Substitutions in a nanobody directed at a RelE/StbE family toxin

The target was an mRNA interferase toxin of the RelE/StbE family, from a type II toxin-antitoxin system of candidate-phylum bacteria. The site comprised several β-strands and their neighbouring loops.

Target sequence, possibly one domain of the protein: MQVSFSPQFIRLFRKLPSALQEEALEKIEVFKDASNHQQLKVHKLKGELKNCYSFSVNYQYRILFLYFDKRKTEAVLLTVGDHDVYRGQ

Starting nanobody sequence: QVQLVESGGGMVQPGGSLRLSCAASGFISDILFMSWVRRAPGKGPEWVSTIRLKSGTKNYADSVKGRFTISRDNAKNTLYLQMNSLKPEDTALYYCAAITARGLEIHWGQGTQVTVSS

Modelled complex:
Amino acid sequence: MQVSFSPQFIRLFRKLPSALQEEALEKIEVFKDASNHQQLKVHKLKGELKNCYSFSVNYQYRILFLYFDKRKTEAVLLTVGDHDVYRGQ
Amino acid sequence: QVQLVESGGGMVQPGGSLRLSCAASGFISDILFMSWVRRAPGKGPEWVSTIRLKSGTKNYADSVKGRFTISRDNAKNTLYLQMNSLKPEDTALYYCAAITARGLEIHWGQGTQVTVSS
């Protein structure tokens, strides 16, 4: 699958510590293969963000994204963060 | 750099129709596909429809399938969304998006408001 980056995602990613940036990039590569989505805990969000999805970078950090097609072959990364990922929309 | 400008939004009664436009300018030769995304009051973004520029392949979210039609006029570099049988739940700010080959970056328009109310 193809992954694209929003300007907000790039800005937030650049603020992460370098070790976390490397971990996020590794998990983004893992995410590109849909067979890995269960281990990344990909899931649809509820409430205000119910049309969005997230996957885990680690136990503390997640990436929020949106699919741009019904077959889920195109994903756009929107934000990265800990608990603030759900508030910084 | 790509610039996108949406238009065609407005107020319409349930069951009505609107046609949204998105004029693209700048480095448009790099665009791989264009999409419509909407944001209802108090909610996060929701993908609506995508067209791939090379193949012309079109995709729709289940919530709009059969009611909305995405199209593009290559001569005018303009993306359209024909919206029929509009419902109150279609009320949202509608954004045009373009994904370019270089950098796999998204470019967003400013959005056009659609309000479906009696």
């Amino acid at each position: 699958m193809q992954v694209s980056f929003s300007p907000q995602f790039i800005r937030l990613f650049r603020k992460l510590p370098s070790a976390l940036q490397e971990e996020a990039l590794e998990k983004i590569e893992v995410f590109k293969d849909a067979s890995n989505h269960q281990q990344l805990k990909v899931h649809k969000l509820k409430g205000e963000l119910k049309n969005c999805y997230s996957f885990s970078v680690n136990y503390q950090y997640r990436i929020l994204f949106l699919y741009f097609d019904k077959r889920k072959t195109e994903a756009v990364l929107l934000t990265v963060g800990d608990h603030d990922v759900y508030r910084g929309q | 750099q790509v610039q996108l400008v949406e238009s065609g939004g407005g107020m319409v009664q349930p069951g009505g129709s609107l046609r949204l436009s998105c004029a693209a300018s700048g480095f448009i030769s790099d665009i791989l596909f264009m999409s419509w995304v909407r944001r209802a009051p108090g909610k996060g973004p929701e993908w609506v429809s995508t067209i791939r520029l090379k193949s012309g392949t079109k995709n729709y979210a289940d919530s709009v399938k059969g009611r909305f039609t995405i199209s593009r006029d290559n001569a005018k570099n303009t993306l359209y969304l024909q919206m029929n049988s509009l419902k109150p739940e279609d009320t949202a700010l509608y954004y045009c998006a373009a994904i370019t080959a270089r950098g796999l970056e998204i470019h967003w328009g400013q959005g056009t408001q659609v309000t479906v109310s009696s």

All structures and binding effects described here were predicted by computation, and none was measured. Residues were numbered sequentially along each chain, without an antibody numbering scheme.

In the starting model, target Phe68 was surrounded by binder Phe33, Ser35, Val37, Trp47, Ile99, Ile106 and Trp108. Binder Arg52 and Asp62 formed salt bridges with target Glu74 and Lys70, respectively. Each variant was built on the current lead, initially the starting design.

1. With alanine in place of Arg52 in CDR2, the binder was expected to bind less tightly. Alanine could not supply the salt bridge to target Glu74, a plausible cause, although no reliable pose emerged to confirm it.

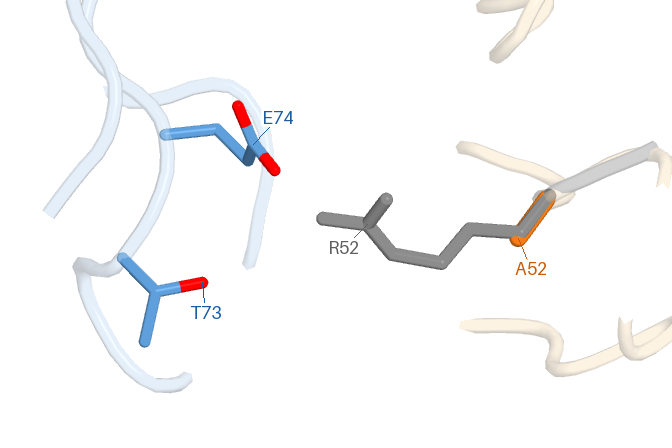
Alanine (orange) in place of binder Arg52 (gray), overlaid on the earlier pose, with target Thr73 and Glu74 (blue). Throughout, dashed lines are the polar contacts of just the one model drawn; the discussion ignores those that don't recur across predictions.

2. Carrying tyrosine in place of Ile99 in CDR3, the binder was predicted to engage the target less readily. Isoleucine had rested against target Phe68. The larger ring may have crowded this region, but its placement was uncertain.

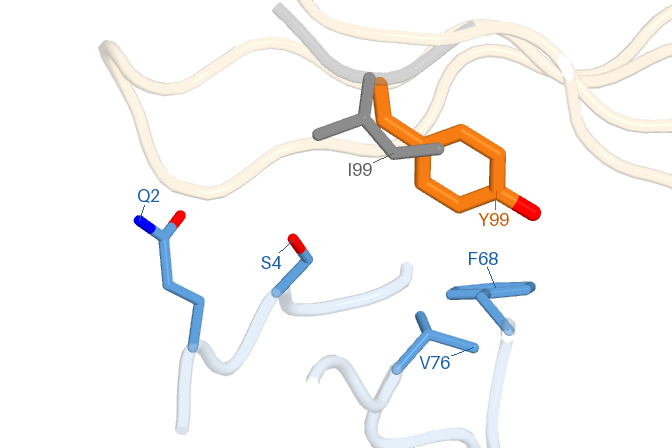
Tyrosine in place of binder Ile99, with target Gln2, Ser4, Phe68 and Val76.

3. Phenylalanine in place of Arg52, combined with tyrosine in place of Ile99, underperformed the current lead in the predictions. The pair removed the charge facing target Glu74 and repeated the enlargement beside target Phe68. The complex could not be modelled confidently, and the starting design remained the lead.

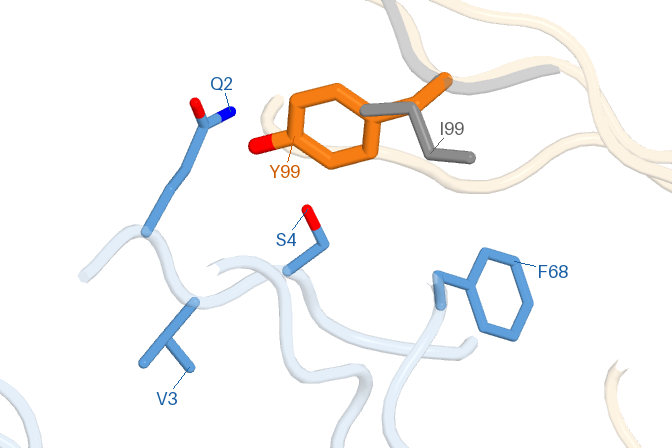
Tyrosine in place of binder Ile99, overlaid on the earlier pose, with target Gln2, Val3, Ser4 and Phe68.

4. Modelling put valine in place of Ile99 above the current lead, and the substitution was kept. One carbon smaller but still β-branched, valine lay against target Ser4 instead of Phe68. Together with the tyrosine result, this suggested a preference for a compact side chain.

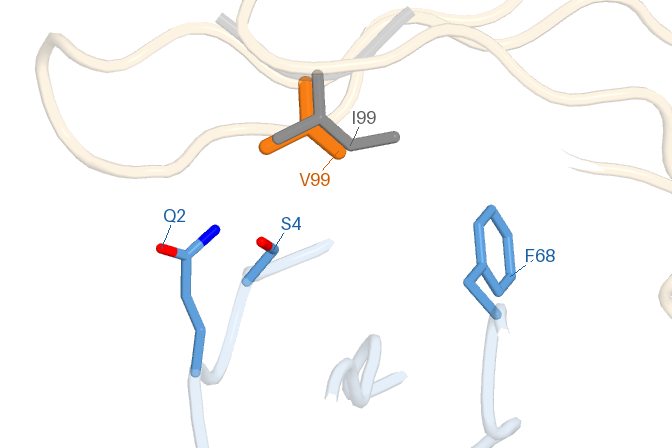
Valine in place of binder Ile99, with target Gln2, Ser4 and Phe68.

5. The variant with tyrosine in place of Leu32 in CDR1 and lysine in place of Glu105 in CDR3 showed improved predicted binding and became the current lead. Leucine had only grazed target Gln2, whereas tyrosine, with its ring and hydroxyl, packed against target Glu74 and hydrogen-bonded to it. Glutamate had lightly contacted target Phe5 and Ile10, and lysine brushed Phe5 alone. Binder Arg52 also gained a salt bridge to target Asp69, a hydrogen bond to Thr73 and packing against Glu74. This polar network may have helped, but neither substitution was tested alone.

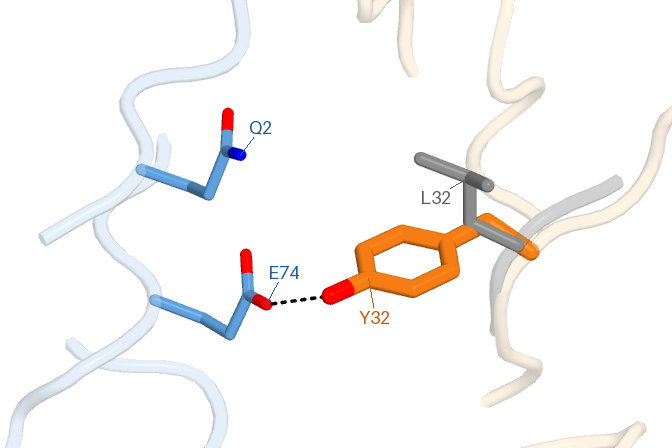
Tyrosine in place of binder Leu32, with target Gln2 and Glu74.

6. Against the current lead, aspartate in place of Ser55 in CDR2 plus isoleucine in place of Val99 gave far weaker computed binding. Serine had made no lasting target contact, and valine had adjoined target Ser4. With no dependable pose, the effects of added charge and restored bulk could not be separated.

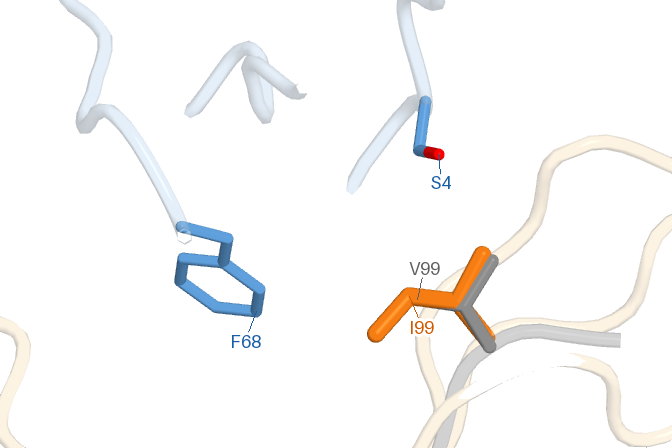
Isoleucine in place of binder Val99, with target Ser4 and Phe68.

7. With phenylalanine in place of both Tyr32 and Arg52, the binder was expected to bind far less tightly. No convincing complex was obtained. The substitutions removed a hydroxyl and a positive charge, probably dismantling the polar contacts with target Asp69, Thr73 and Glu74.

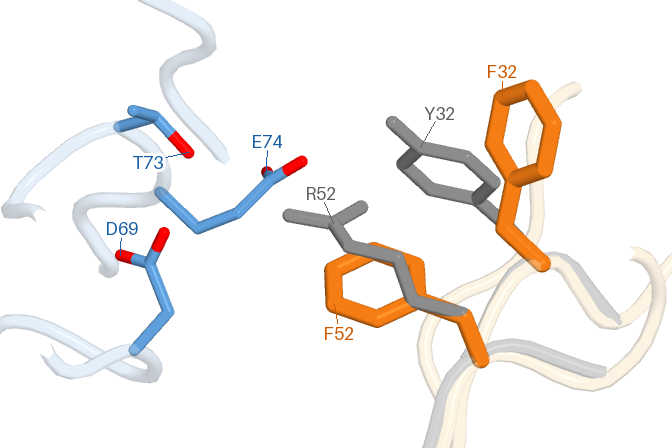
Phenylalanine in place of binder Tyr32 and Arg52, overlaid on the earlier pose, with target Asp69, Thr73 and Glu74.

8. Carrying only phenylalanine in place of Arg52, the binder was predicted to engage the target far less readily. Its position was uncertain even with Tyr32 intact. This lead apparently depended on the arginine's salt bridges to target Asp69 and Glu74 and its hydrogen bond to Thr73.

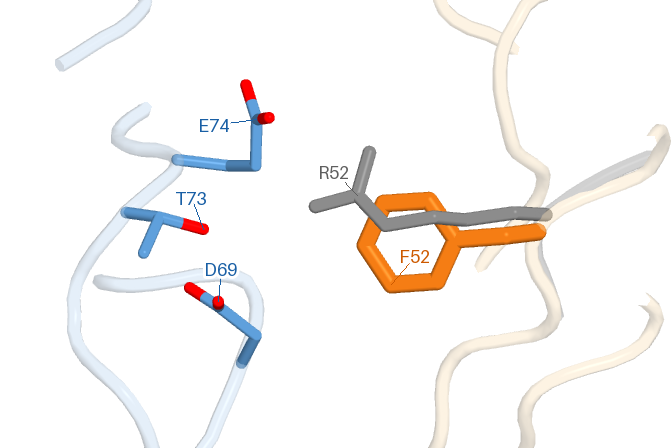
Phenylalanine in place of binder Arg52, with target Asp69, Thr73 and Glu74.

9. Leucine in place of Arg52 underperformed the current lead by a wide predicted margin. No trustworthy pose resulted. In this background, an aliphatic side chain seemed no more able than an aromatic one to replace the charge facing target Asp69 and Glu74.

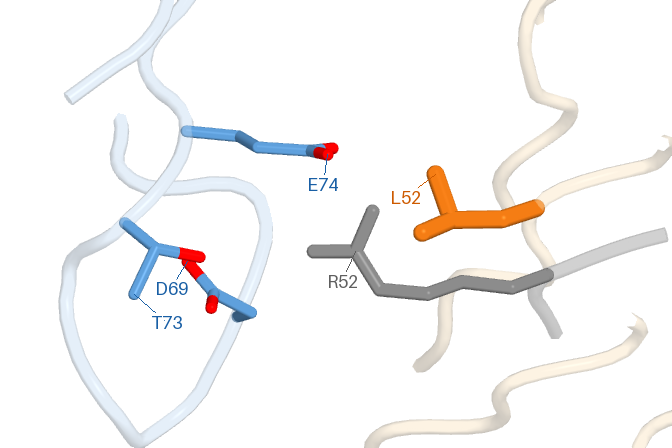
Leucine in place of binder Arg52, with target Asp69, Thr73 and Glu74.

10. Modelling put threonine in place of Ile28 in CDR1, together with phenylalanine in place of Arg52, far below the current lead. Ile28 had lacked a stable target contact, and the variant could not be placed reliably. Threonine evidently did not offset the loss of the arginine.

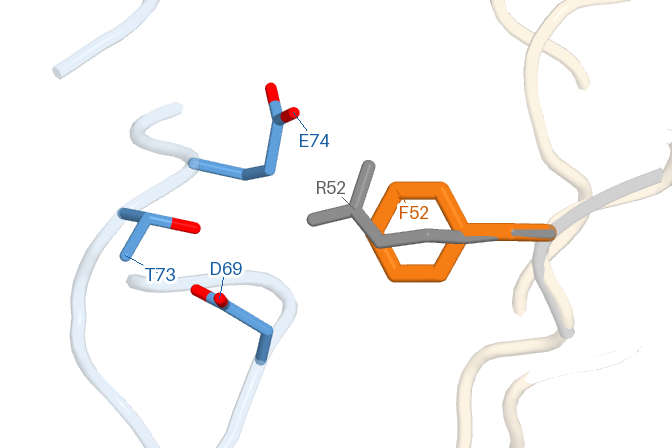
Phenylalanine in place of binder Arg52, overlaid on the earlier pose, with target Asp69, Thr73 and Glu74.

11. The variant with threonine in place of Ile28 and glutamate in place of Lys54 in CDR2 showed reduced predicted binding. Neither position touched the target consistently before or after, and binder Tyr32 gained packing against target Gln2. The contacts did not explain the decline.

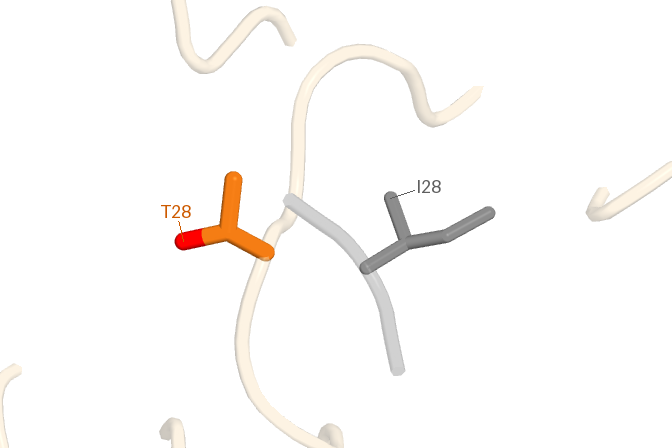
Threonine in place of binder Ile28, with the old binder overlaid on the new pose and no target residue near enough to draw.

12. Against the current lead, tryptophan in place of Tyr32 gave far weaker computed binding. The binding geometry was unresolved, but the bulkier indole, lacking a hydroxyl, may have been unable to reproduce tyrosine's fit against target Glu74. Variant 5 remained the lead.

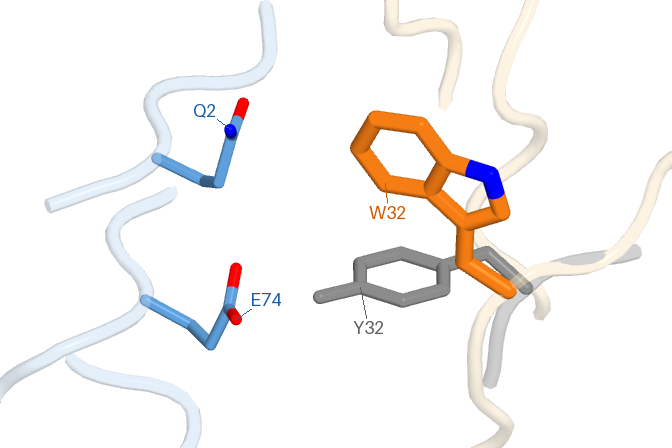
Tryptophan in place of binder Tyr32, with target Gln2 and Glu74.

13. With leucine in place of Ile106 in CDR3, the binder was expected to bind more tightly, and this variant became the current lead. Both isomers made a backbone hydrogen bond with target Phe5 and packed against Ser6, Phe68 and Val76. Elsewhere, binder Trp47 gained contact with target Tyr67, and binder Lys105 with target Ile10. Moving the side-chain branch may have let the surfaces settle more closely.

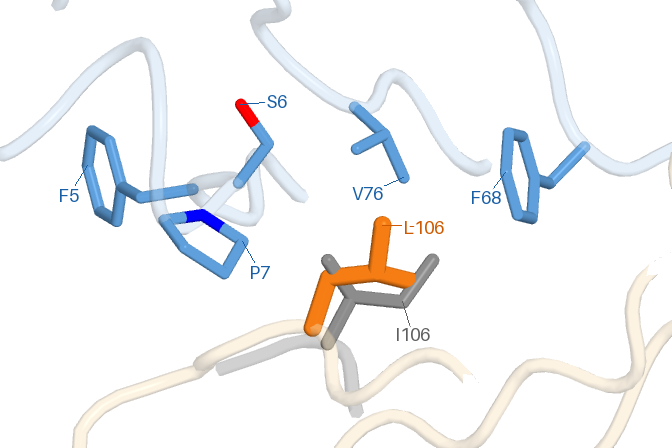
Leucine in place of binder Ile106, with target Phe5, Ser6, Pro7, Phe68 and Val76.

14. Carrying phenylalanine in place of Arg52 and asparagine in place of Gly103 in CDR3, the binder was predicted to engage the target more readily, and both substitutions were kept. Phenylalanine preserved packing against target Glu74 but gave up the salt bridges and hydrogen bond. Asparagine, like glycine, only skimmed target Phe5, and binder Leu104 lost contact with target Gln2. These changes did not account for the gain. Because phenylalanine alone had fared poorly in variant 8, its acceptance here presumably depended on Asn103, Leu106 or both.

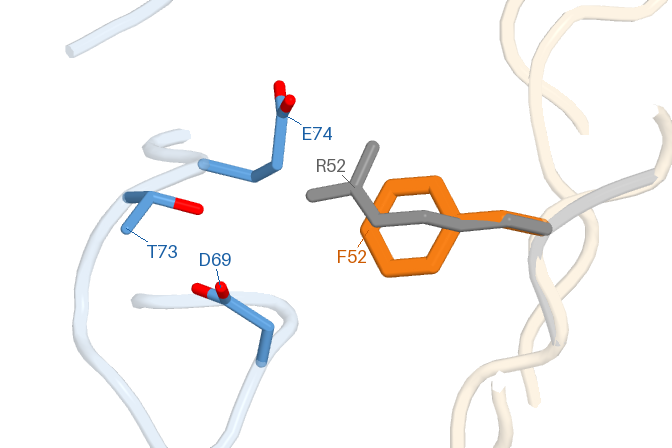
Phenylalanine in place of binder Arg52, with target Asp69, Thr73 and Glu74.

15. Phenylalanine in place of Tyr32, combined with aspartate in place of Phe52, greatly underperformed the current lead in the predictions. No reliable pose was found. Losing the hydrogen bond to target Glu74 and bringing a negative charge near that residue could each have contributed.

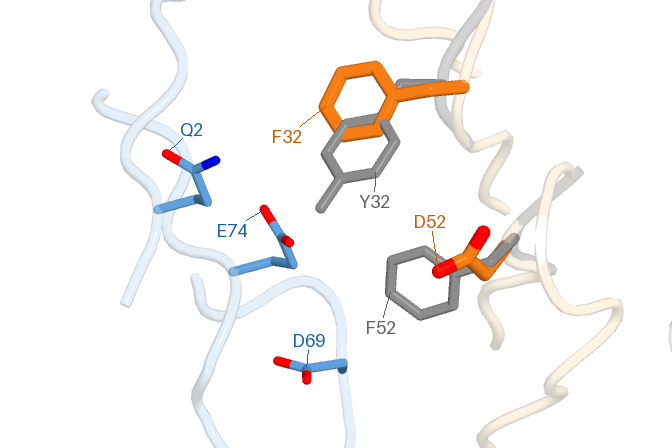
Phenylalanine in place of binder Tyr32 and aspartate in place of Phe52, overlaid on the earlier pose, with target Gln2, Asp69 and Glu74.

16. Modelling put methionine in place of Leu106 far below the current lead. Contacts with target Phe5, Ser6, Phe68 and Val76 persisted, but target Lys70 lost its hydrogen bond and packing with binder Asn59 and its salt bridge with binder Asp62. The longer, more flexible side chain may have shifted the binder enough to loosen this separate patch.

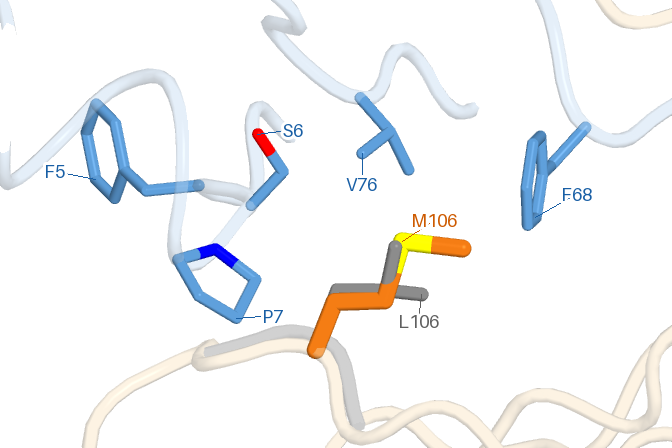
Methionine in place of binder Leu106, with target Phe5, Ser6, Pro7, Phe68 and Val76.

17. The variant with phenylalanine in place of Leu104 in CDR3 showed sharply reduced predicted binding. Leucine had lain against target Ser4 while its backbone hydrogen-bonded to that of target Phe5. A rigid ring may have disturbed this pairing, although the model was too uncertain to show it.

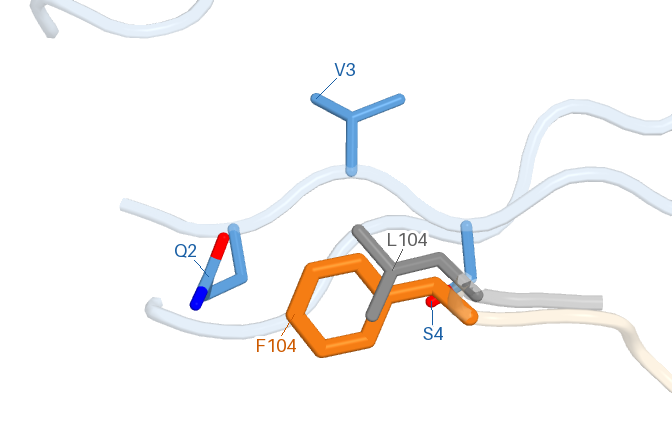
Phenylalanine in place of binder Leu104, with target Gln2, Val3 and Ser4.

The best design overall was variant 14, which differed from the start by Tyr32, Phe52, Val99, Asn103, Lys105 and Leu106. It was predicted to bind far better than the starting nanobody, and its interface was modelled with confidence.

Final sequence: QVQLVESGGGMVQPGGSLRLSCAASGFISDIYFMSWVRRAPGKGPEWVSTIFLKSGTKNYADSVKGRFTISRDNAKNTLYLQMNSLKPEDTALYYCAAVTARNLKLHWGQGTQVTVSS

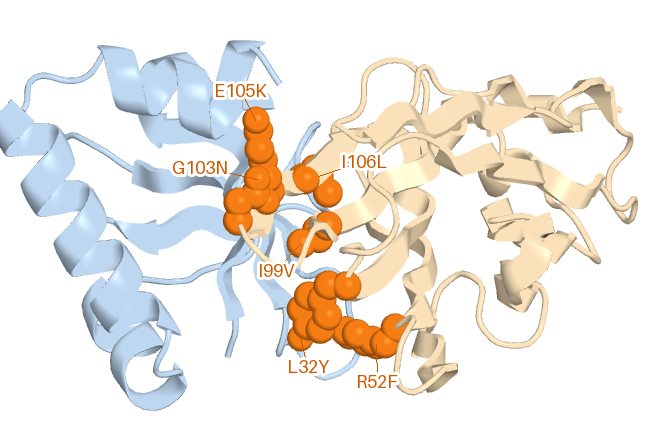
The final complex, with the target pale blue, the binder pale orange and side chains differing from the start as orange spheres.

Overall, the predictions favored a largely hydrophobic surface around target Phe68, formed by binder Phe33, Ser35, Val37, Trp47 and Leu106. Polar contacts accompanied it: binder Trp47 and Thr50 hydrogen-bonded to the Phe68 backbone, and binder Asn59 and Asp62 held target Lys70. Of these binder positions, only 106 was varied. In CDR3, the predictions favored compact valine at 99 and leucine at 104 and 106, whose backbones paired with target Phe5. Facing target Glu74, they favored hydrogen-bonding tyrosine at 32, with either arginine at 52 or, alongside Asn103 and Leu106, phenylalanine.

The predictions disfavored larger aromatic side chains at binder positions 32, 99 and 104, methionine at 106, and removal of Arg52 in the other backgrounds tested. Variants adding an acidic residue to CDR2 also fared worse, although each carried a second substitution.